User: One arginine in this target, a YlxR domain-containing protein from the Terrabacteria group, draws salt bridges from both chains of the starting antibody Fv.
Target: MKHVPLRMCVACRKRRPKGELLRVVLTEGGFLLDPTGKLPGRGAYVCPDNPDCWTEKKLRRFAGGRAKALSEALMAHLGGKDGQNTHLPAG
Starting Fv: VH: EVQLLESGGGLVQPGGSLRLSCAASGFTFSDYLMSWVRQAPGKGLELVSDIFNQDGFTATYYSDSVKDRFTISRDDSKNTLYLQMNSLRAEDTAVYYCTVEEEGYFLYWGQGTLVTVSS VL: DIQLTQSPSSLSASVGDRVTITCRASQSVSDSTDVRLHWYQQKPGKAPKLLIYRVSTLQSGVPSRFSGSGSGTDFTLTISSLQPEDFATYYCQHGYSDPDTFGGGTKVEIK

Predicted complex (target, then binder):
Amino acid sequence: MKHVPLRMCVACRKRRPKGELLRVVLTEGGFLLDPTGKLPGRGAYVCPDNPDCWTEKKLRRFAGGRAKALSEALMAHLGGKDGQNTHLPAG
Amino acid sequence: EVQLLESGGGLVQPGGSLRLSCAASGFTFSDYLMSWVRQAPGKGLELVSDIFNQDGFTATYYSDSVKDRFTISRDDSKNTLYLQMNSLRAEDTAVYYCTVEEEGYFLYWGQGTLVTVSS
Amino acid sequence: DIQLTQSPSSLSASVGDRVTITCRASQSVSDSTDVRLHWYQQKPGKAPKLLIYRVSTLQSGVPSRFSGSGSGTDFTLTISSLQPEDFATYYCQHGYSDPDTFGGGTKVEIK
Repeated sequence: MKHVPLRMCVACRKRRPKGELLRVVLTEGGFLLDPTGKLPGRGAYVCPDNPDCWTEKKLRRFAGGRAKALSEALMAHLGGKDGQNTHLPAG
Repeated sequence: EVQLLESGGGLVQPGGSLRLSCAASGFTFSDYLMSWVRQAPGKGLELVSDIFNQDGFTATYYSDSVKDRFTISRDDSKNTLYLQMNSLRAEDTAVYYCTVEEEGYFLYWGQGTLVTVSS
Repeated sequence: DIQLTQSPSSLSASVGDRVTITCRASQSVSDSTDVRLHWYQQKPGKAPKLLIYRVSTLQSGVPSRFSGSGSGTDFTLTISSLQPEDFATYYCQHGYSDPDTFGGGTKVEIK
């Protein structure tokens, strides 16, 4: 292991190892979740293990008018993965 | 040793413009969220603007009091933070501090540069 | 916006006194990992200096007579034995959410 690249979570502003963070990609249509880190484009990062980082309030300065949609996407993707293994209703 | 050296302050008439600069050294500038915090004479502290660059993504914040009049920018190759201030008003009179933000707190501060907006 | 209300706005105390400054937030500044409440000291004519981050962690070089405590919306900064060099204004600040805001400050004067 040569080095551990760090990235900042845009919600809580903590710097963490890149692999511990969920990448999101900004597009003209809004943010896309990038769990594999493979999508092209400009990426930002969010903590996948801190539910407060998925709230509209914490995301507003980063995402502006897109904060609500990003929050909903993050909660849908991550909301069943806390330490209780809670499952969301899904298709 | 971390150093943050602000410059560009001065006396300006209402409606005028100034550009502030902050020369940074002693840390990896490109890794950090950089901020401007101001303090009107005898008053408290206000976050004016901050800027973050990472992996080609740039995010900026502006307080409502300066939005559309001030523009924050940075040149990571020169370790320099900037604040372009247009359409200046008397209420913009303050000492402007360059800061390094860490996890939502202001870790390092410059000594500040005074901006005075008066007729 | 989260408002921070400091009290008192000013105080006078003697060298050796225990001084307590409070900061009340209009909403919680805690998330699941951290409490985002921080303290700064500003001496006349100088830039602010970080004293304490995340409620109770002393910044490097800060004397141990300074301490912080609190949770939820109520926080305190304590100076256990006031020294002449502690004459300053103290600010709380939250970095919880947009926008980050500062308290109004508490001016500490030495008798």

Model: That is Arg13, on a strand in a strongly basic site. H: and L: mark the binder's heavy and light chains, each numbered sequentially; unprefixed residues are the target's. All structures and binding changes here are computed, not measured.

User: What happens to binding with H:G56Q+L:G95E?

Model: It probably stays level. H:Gln56 settles against Arg42 and L:Glu95 adds a salt bridge to Arg13, but L:Asp98 loses its packing on Arg61, perhaps offsetting the gains. Neither mutation is kept.

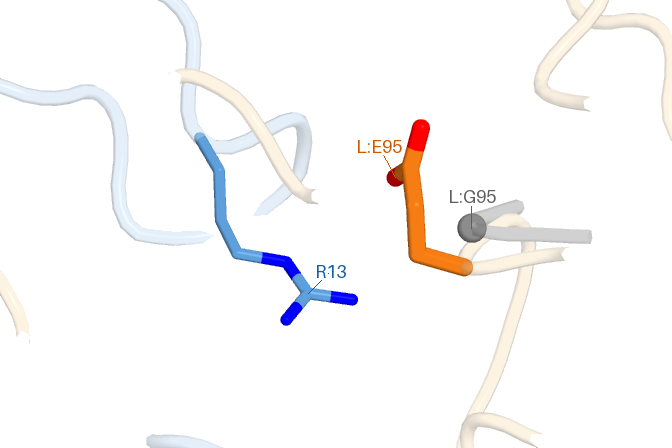
L:G95E beside Arg13, with the old side chain gray, the new one orange and the target blue. The close-ups each come from a single predicted structure, whose polar contacts are dashed; the text goes by what most predictions agree on, which may be fewer bonds.

User: Assess whether H:Q54F damages binding.

Model: It does; predicted binding suffers. This CDR-H2 glutamine touches Arg7 and hydrogen-bonds to the Met8 backbone. Phenylalanine instead contacts Met8, Val10, Ala44 and Phe62, possibly crowding H:Phe57, which loses Ala44.

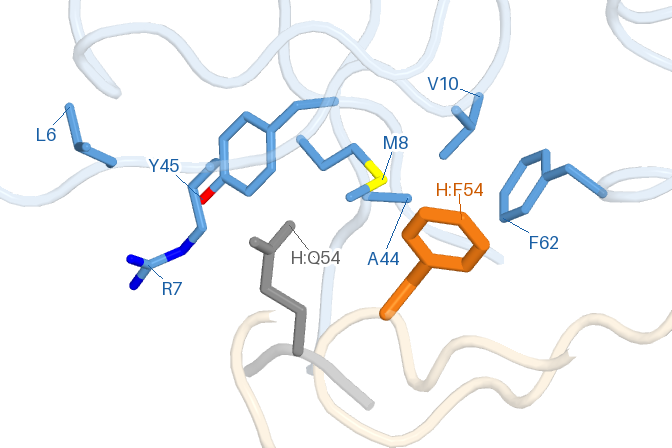
H:Q54F with Arg7, Met8, Val10, Ala44 and Phe62.

User: True or false: H:T58Y would boost affinity.

Model: True, predicted affinity rises, and this variant becomes the parent sequence. Neither side chain contacts the target steadily, so the effect looks indirect. CDR-H2 may resettle: H:Phe52 gains packing on Val10, Arg13 and Arg61, while H:Gln54 lets go of Arg7 and Met8.

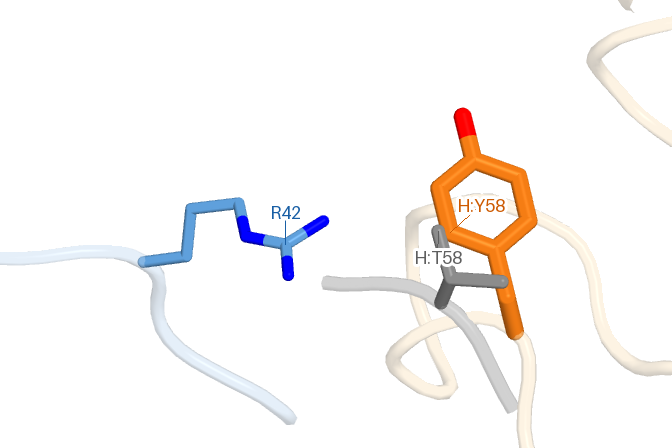
H:T58Y near Arg42.

User: If we introduce H:F52Y, should we expect improvement?

Model: No, expect no meaningful change, so the parent sequence stays. The ring still lies against Met8, Val10, Arg61 and Phe62. Its new hydrogen bond to the Val10 backbone may merely balance lost packing on Arg13.

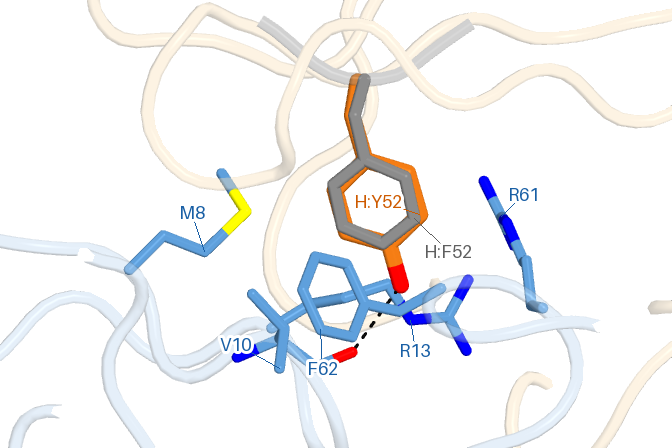
H:F52Y among Met8, Val10, Arg13, Arg61 and Phe62.

User: Would H:F52Y+H:G104W+L:S30D strengthen the grip?

Model: Yes, modelled binding strengthens, and all three enter the parent sequence. In CDR-H3, where glycine only grazes Arg13, H:Trp104 lies against Cys12, Arg13 and Arg61 and hydrogen-bonds to the Ala11 backbone. Broad rings suit arginine's flat, charged end. H:Tyr52 hydrogen-bonds to Arg13 and the Val10 backbone, H:Asp50 gains a salt bridge to Arg13, and L:Asp30 makes no lasting contact. Since tyrosine alone is neutral, tryptophan is a plausible contributor, though not isolated here.

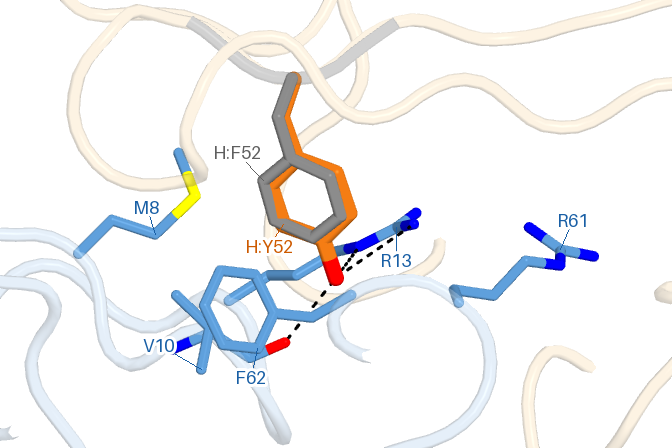
H:F52Y with Met8, Val10, Arg13, Arg61 and Phe62.

User: What happens with H:Y52L+H:G56S+L:D100L?

Model: Binding probably deteriorates sharply, so the variant is dropped. H:Leu52 loses the tyrosine's packing and hydrogen bonds, L:Leu100 gives up the CDR-L3 salt bridge to Arg61, and H:Ser56, like glycine, only brushes the target. Either leucine could be responsible.

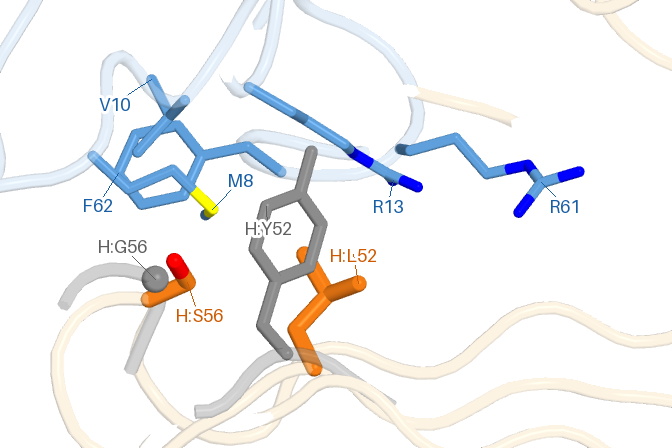
H:Y52L+H:G56S near Met8, Val10, Arg13, Arg61 and Phe62.

User: Assess whether H:W104T damages binding.

Model: It does; computed binding suffers, and tryptophan stays. Threonine scarcely reaches Cys12 and Arg13 and loses Ala11 and Arg61. H:Asp50 and H:Tyr52 also lose contacts with Arg13, suggesting that the large ring helps hold this arginine in place.

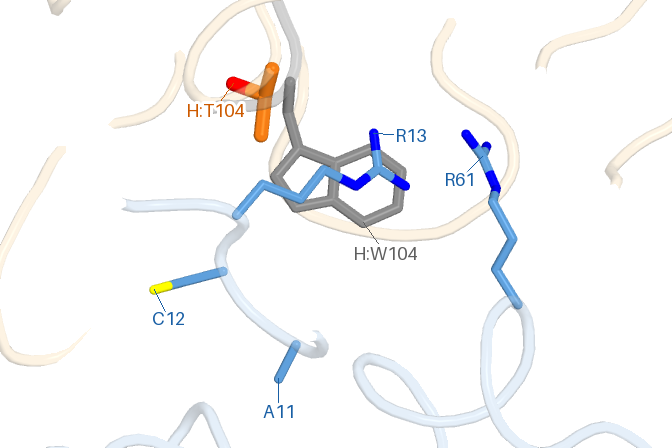
H:W104T with Ala11, Cys12, Arg13 and Arg61.

User: True or false: H:F57R would boost affinity.

Model: False; predicted affinity falls, so phenylalanine stays. Its ring covers Leu26, Arg42, Gly43, Ala44 and Phe62, whereas arginine keeps only Leu26 and Phe62. A flexible, positive side chain likely fits poorly on a mostly nonpolar patch bordered by Arg42.

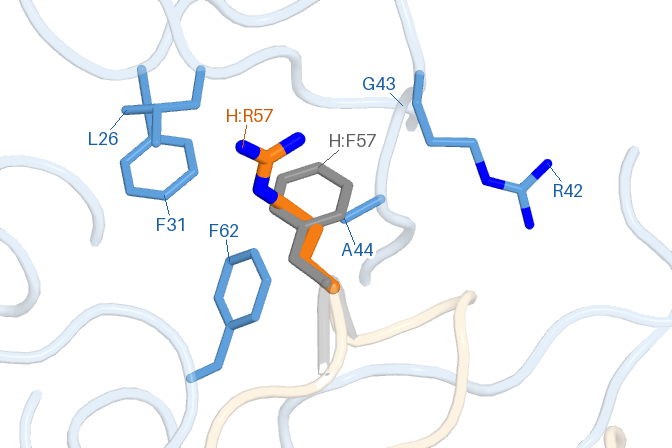
H:F57R with Leu26, Arg42, Gly43, Ala44 and Phe62.

User: If we introduce H:A59V+L:P99E, should we expect improvement?

Model: No, expect a steep decline; neither is kept. Both original residues skim Arg61, and neither replacement holds any contact. The binder shifts on the target, breaking H:Tyr52's hydrogen bond to Val10 and H:Asp31's salt bridge to Arg15. Altered loop shape is a possible cause.

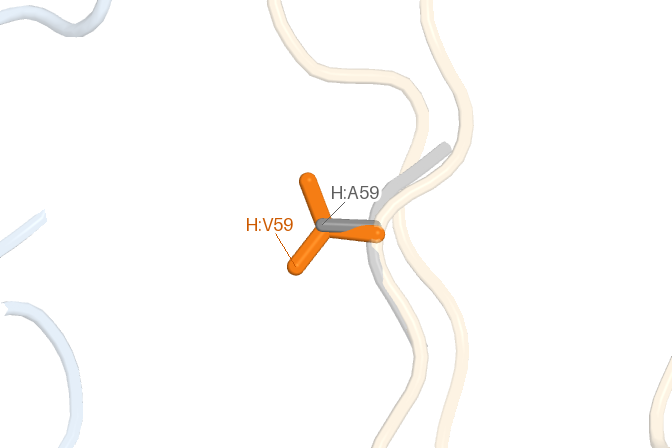
H:A59V, with the old binder laid onto the new pose and no target residue close enough to draw.

User: Would H:Y52F+H:F57G+L:P99T strengthen the grip?

Model: No, the modelled grip weakens greatly, and the parent sequence stands. H:Phe52 loses Arg13 and the hydrogen bond to Val10, H:Gly57 leaves the Leu26 patch, and L:Thr99 skims Arg61 as proline does. The two rings perform alike at H:52 earlier, so I suspect H:F57G most.

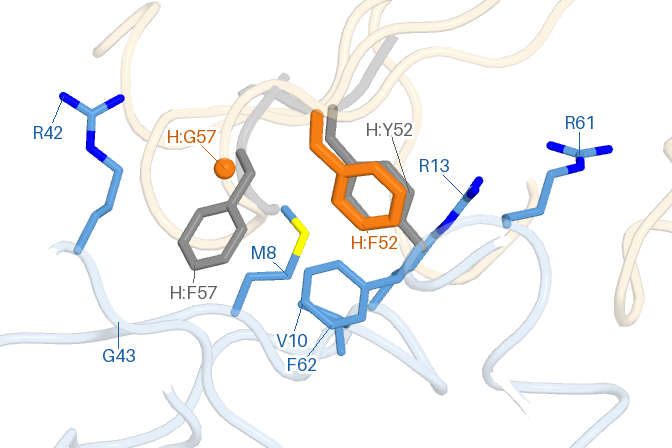
H:Y52F+H:F57G with Met8, Val10, Arg13, Arg42, Arg61 and Phe62.

User: What happens with H:W104G+L:R36Y?

Model: Binding probably deteriorates, so both are set aside. L:Tyr36 replaces a like-charge encounter with Lys58 by a hydrogen bond, which looks favorable. But H:Gly104 gives up the tryptophan's contacts, and H:Asp50 again loses Arg13. That echoes the threonine variant, though these mutations are not separated.

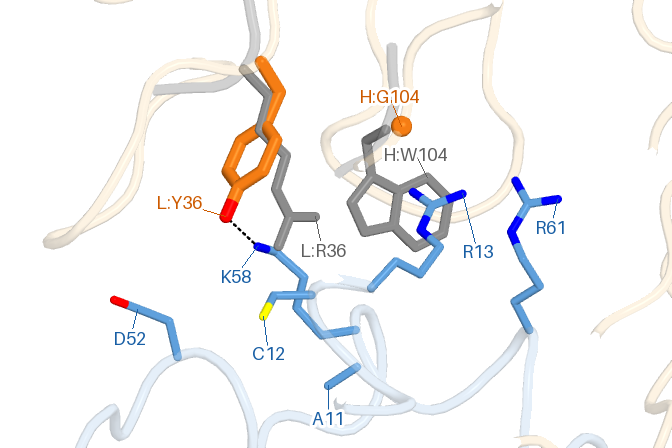
H:W104G+L:R36Y with Ala11, Cys12, Arg13, Lys58 and Arg61.

User: Assess whether H:Y52I+L:S97Q damages binding.

Model: It does; predicted binding suffers badly, and neither is kept. L:Gln97 rests on Lys57 just as serine does, but H:Ile52 retains only Arg61. The salt bridges from H:Asp50 to Arg13 and L:Asp100 to Arg61 also vanish. As with leucine, a branched side chain seems unable to replace the ring.

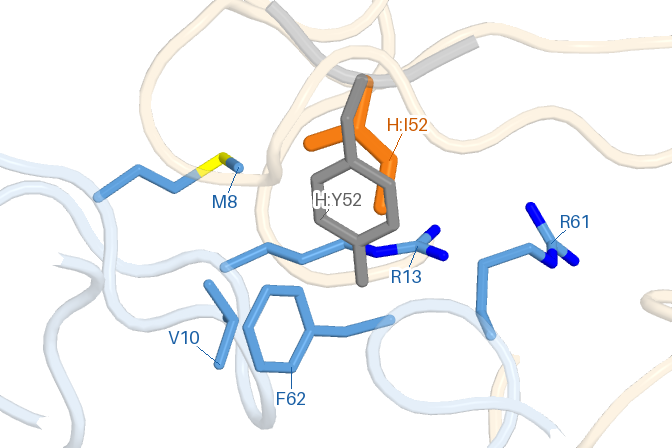
H:Y52I among Met8, Val10, Arg13, Arg61 and Phe62.

User: True or false: L:S32F+L:V55A would boost affinity.

Model: True, computed affinity rises, and both join the parent sequence. In CDR-L1, where serine has no steady contact, L:Phe32 lies against Pro51, Asp52 and Thr55, and its backbone hydrogen-bonds to Asp52. Position L:55, in CDR-L2, stays off the target. Covering proline's nonpolar ring plausibly helps, but the pair is only assessed together.

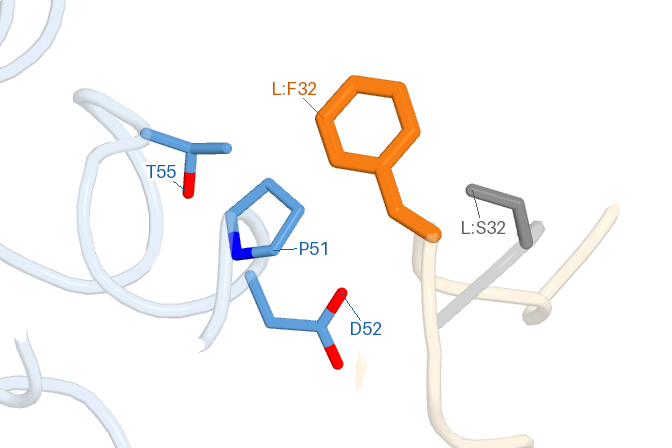
L:S32F with Pro51, Asp52 and Thr55, the old binder laid onto the new pose.

User: If we introduce H:F57G alone, should we expect improvement?

Model: No, expect a large decline, so phenylalanine remains. Glycine abandons the whole patch from Leu26 to Phe62, and H:Gln54's new contact with Arg42 apparently cannot compensate. This isolates H:57 as a likely anchor.

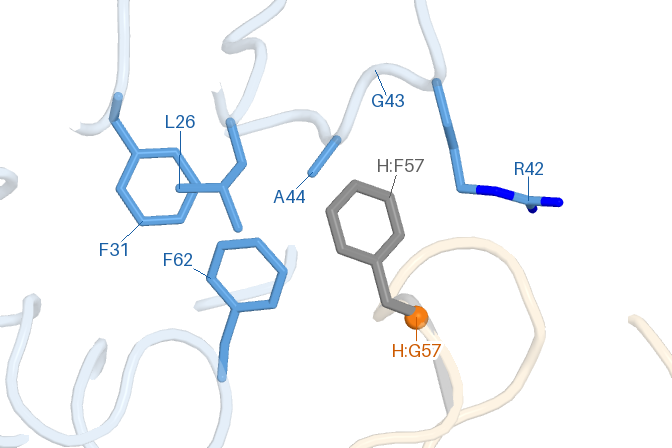
H:F57G with Leu26, Arg42, Gly43, Ala44 and Phe62.

User: Would H:D55G+L:D31S+L:D100K strengthen the grip?

Model: No, the predicted grip weakens, and the variant is discarded. H:Gly55 loses Arg7 and Met8. L:Ser31 trades salt bridges with Lys57 and Lys58 for a hydrogen bond to Asp52. L:Lys100 forfeits the Arg61 salt bridge and puts positive charge near Arg13. Removing acids from this basic site probably hurts, though individual shares are unknown.

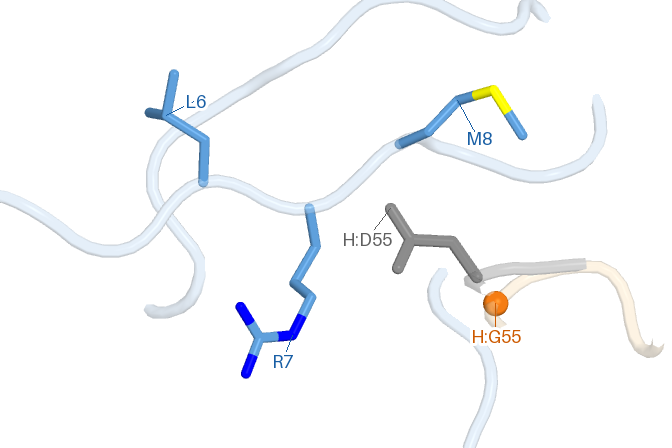
H:D55G beside Leu6, Arg7 and Met8.

User: What happens with L:T33Y?

Model: Binding probably stays level, so threonine is retained. Tyrosine swaps hydrogen bonds with Asn50 and Asp52 for packing on Asn50. Nearby, L:Arg36 loses its salt bridge to Asp52 while L:Asp34 escapes that residue's like charge, so the changes may cancel.

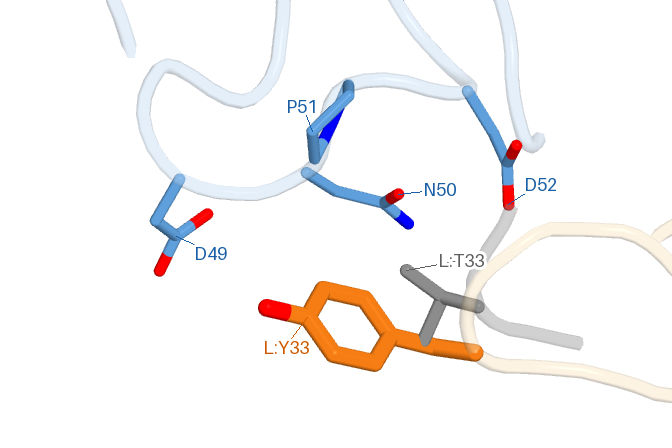
L:T33Y with Asp49, Asn50, Pro51 and Asp52.

User: Which design comes out best, and what does this target want?

Model: The best carries H:F52Y+H:T58Y+H:G104W+L:S30D+L:S32F+L:V55A. It is predicted to bind far better than the start, with a confidently modelled interface.
Final Fv: VH: EVQLLESGGGLVQPGGSLRLSCAASGFTFSDYLMSWVRQAPGKGLELVSDIYNQDGFYATYYSDSVKDRFTISRDDSKNTLYLQMNSLRAEDTAVYYCTVEEEWYFLYWGQGTLVTVSS VL: DIQLTQSPSSLSASVGDRVTITCRASQSVDDFTDVRLHWYQQKPGKAPKLLIYRASTLQSGVPSRFSGSGSGTDFTLTISSLQPEDFATYYCQHGYSDPDTFGGGTKVEIK

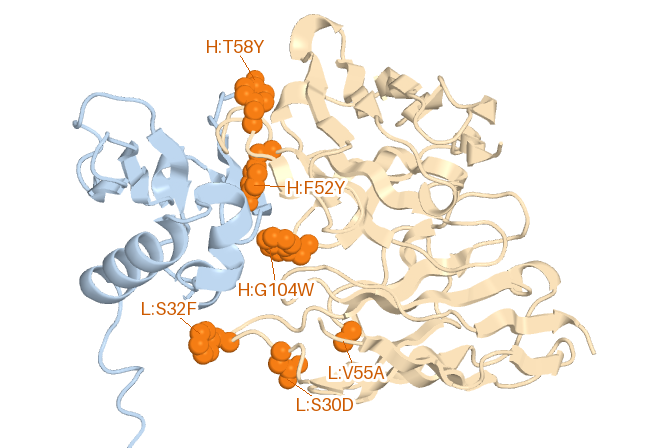
The final complex, with the target pale blue, the binder pale orange and side chains that differ from the start as orange spheres.

The predictions favor aromatic anchors surrounded by acids. H:52 wants tyrosine or phenylalanine against Met8, Val10 and the central arginines, Arg13 and Arg61. H:57 wants phenylalanine over Leu26, Ala44 and Phe62, and H:104 wants tryptophan against Cys12 and those same arginines. Phenylalanine at L:32 probably extends the interface to Pro51, while tyrosine at H:58 seems to help indirectly.

Around them, the models favor keeping H:Asp50, H:Glu101 and L:Asp100 by the central arginines and L:Asp31 by Lys57 and Lys58, although this evidence comes from contacts and combined mutations. They disfavor shrinking the anchors, placing positive charge at H:57 or L:100, and changing H:Ala59 and L:Pro99 together. Extra rings are no general remedy: predicted binding falls with one at H:54 and stays level with one at L:33.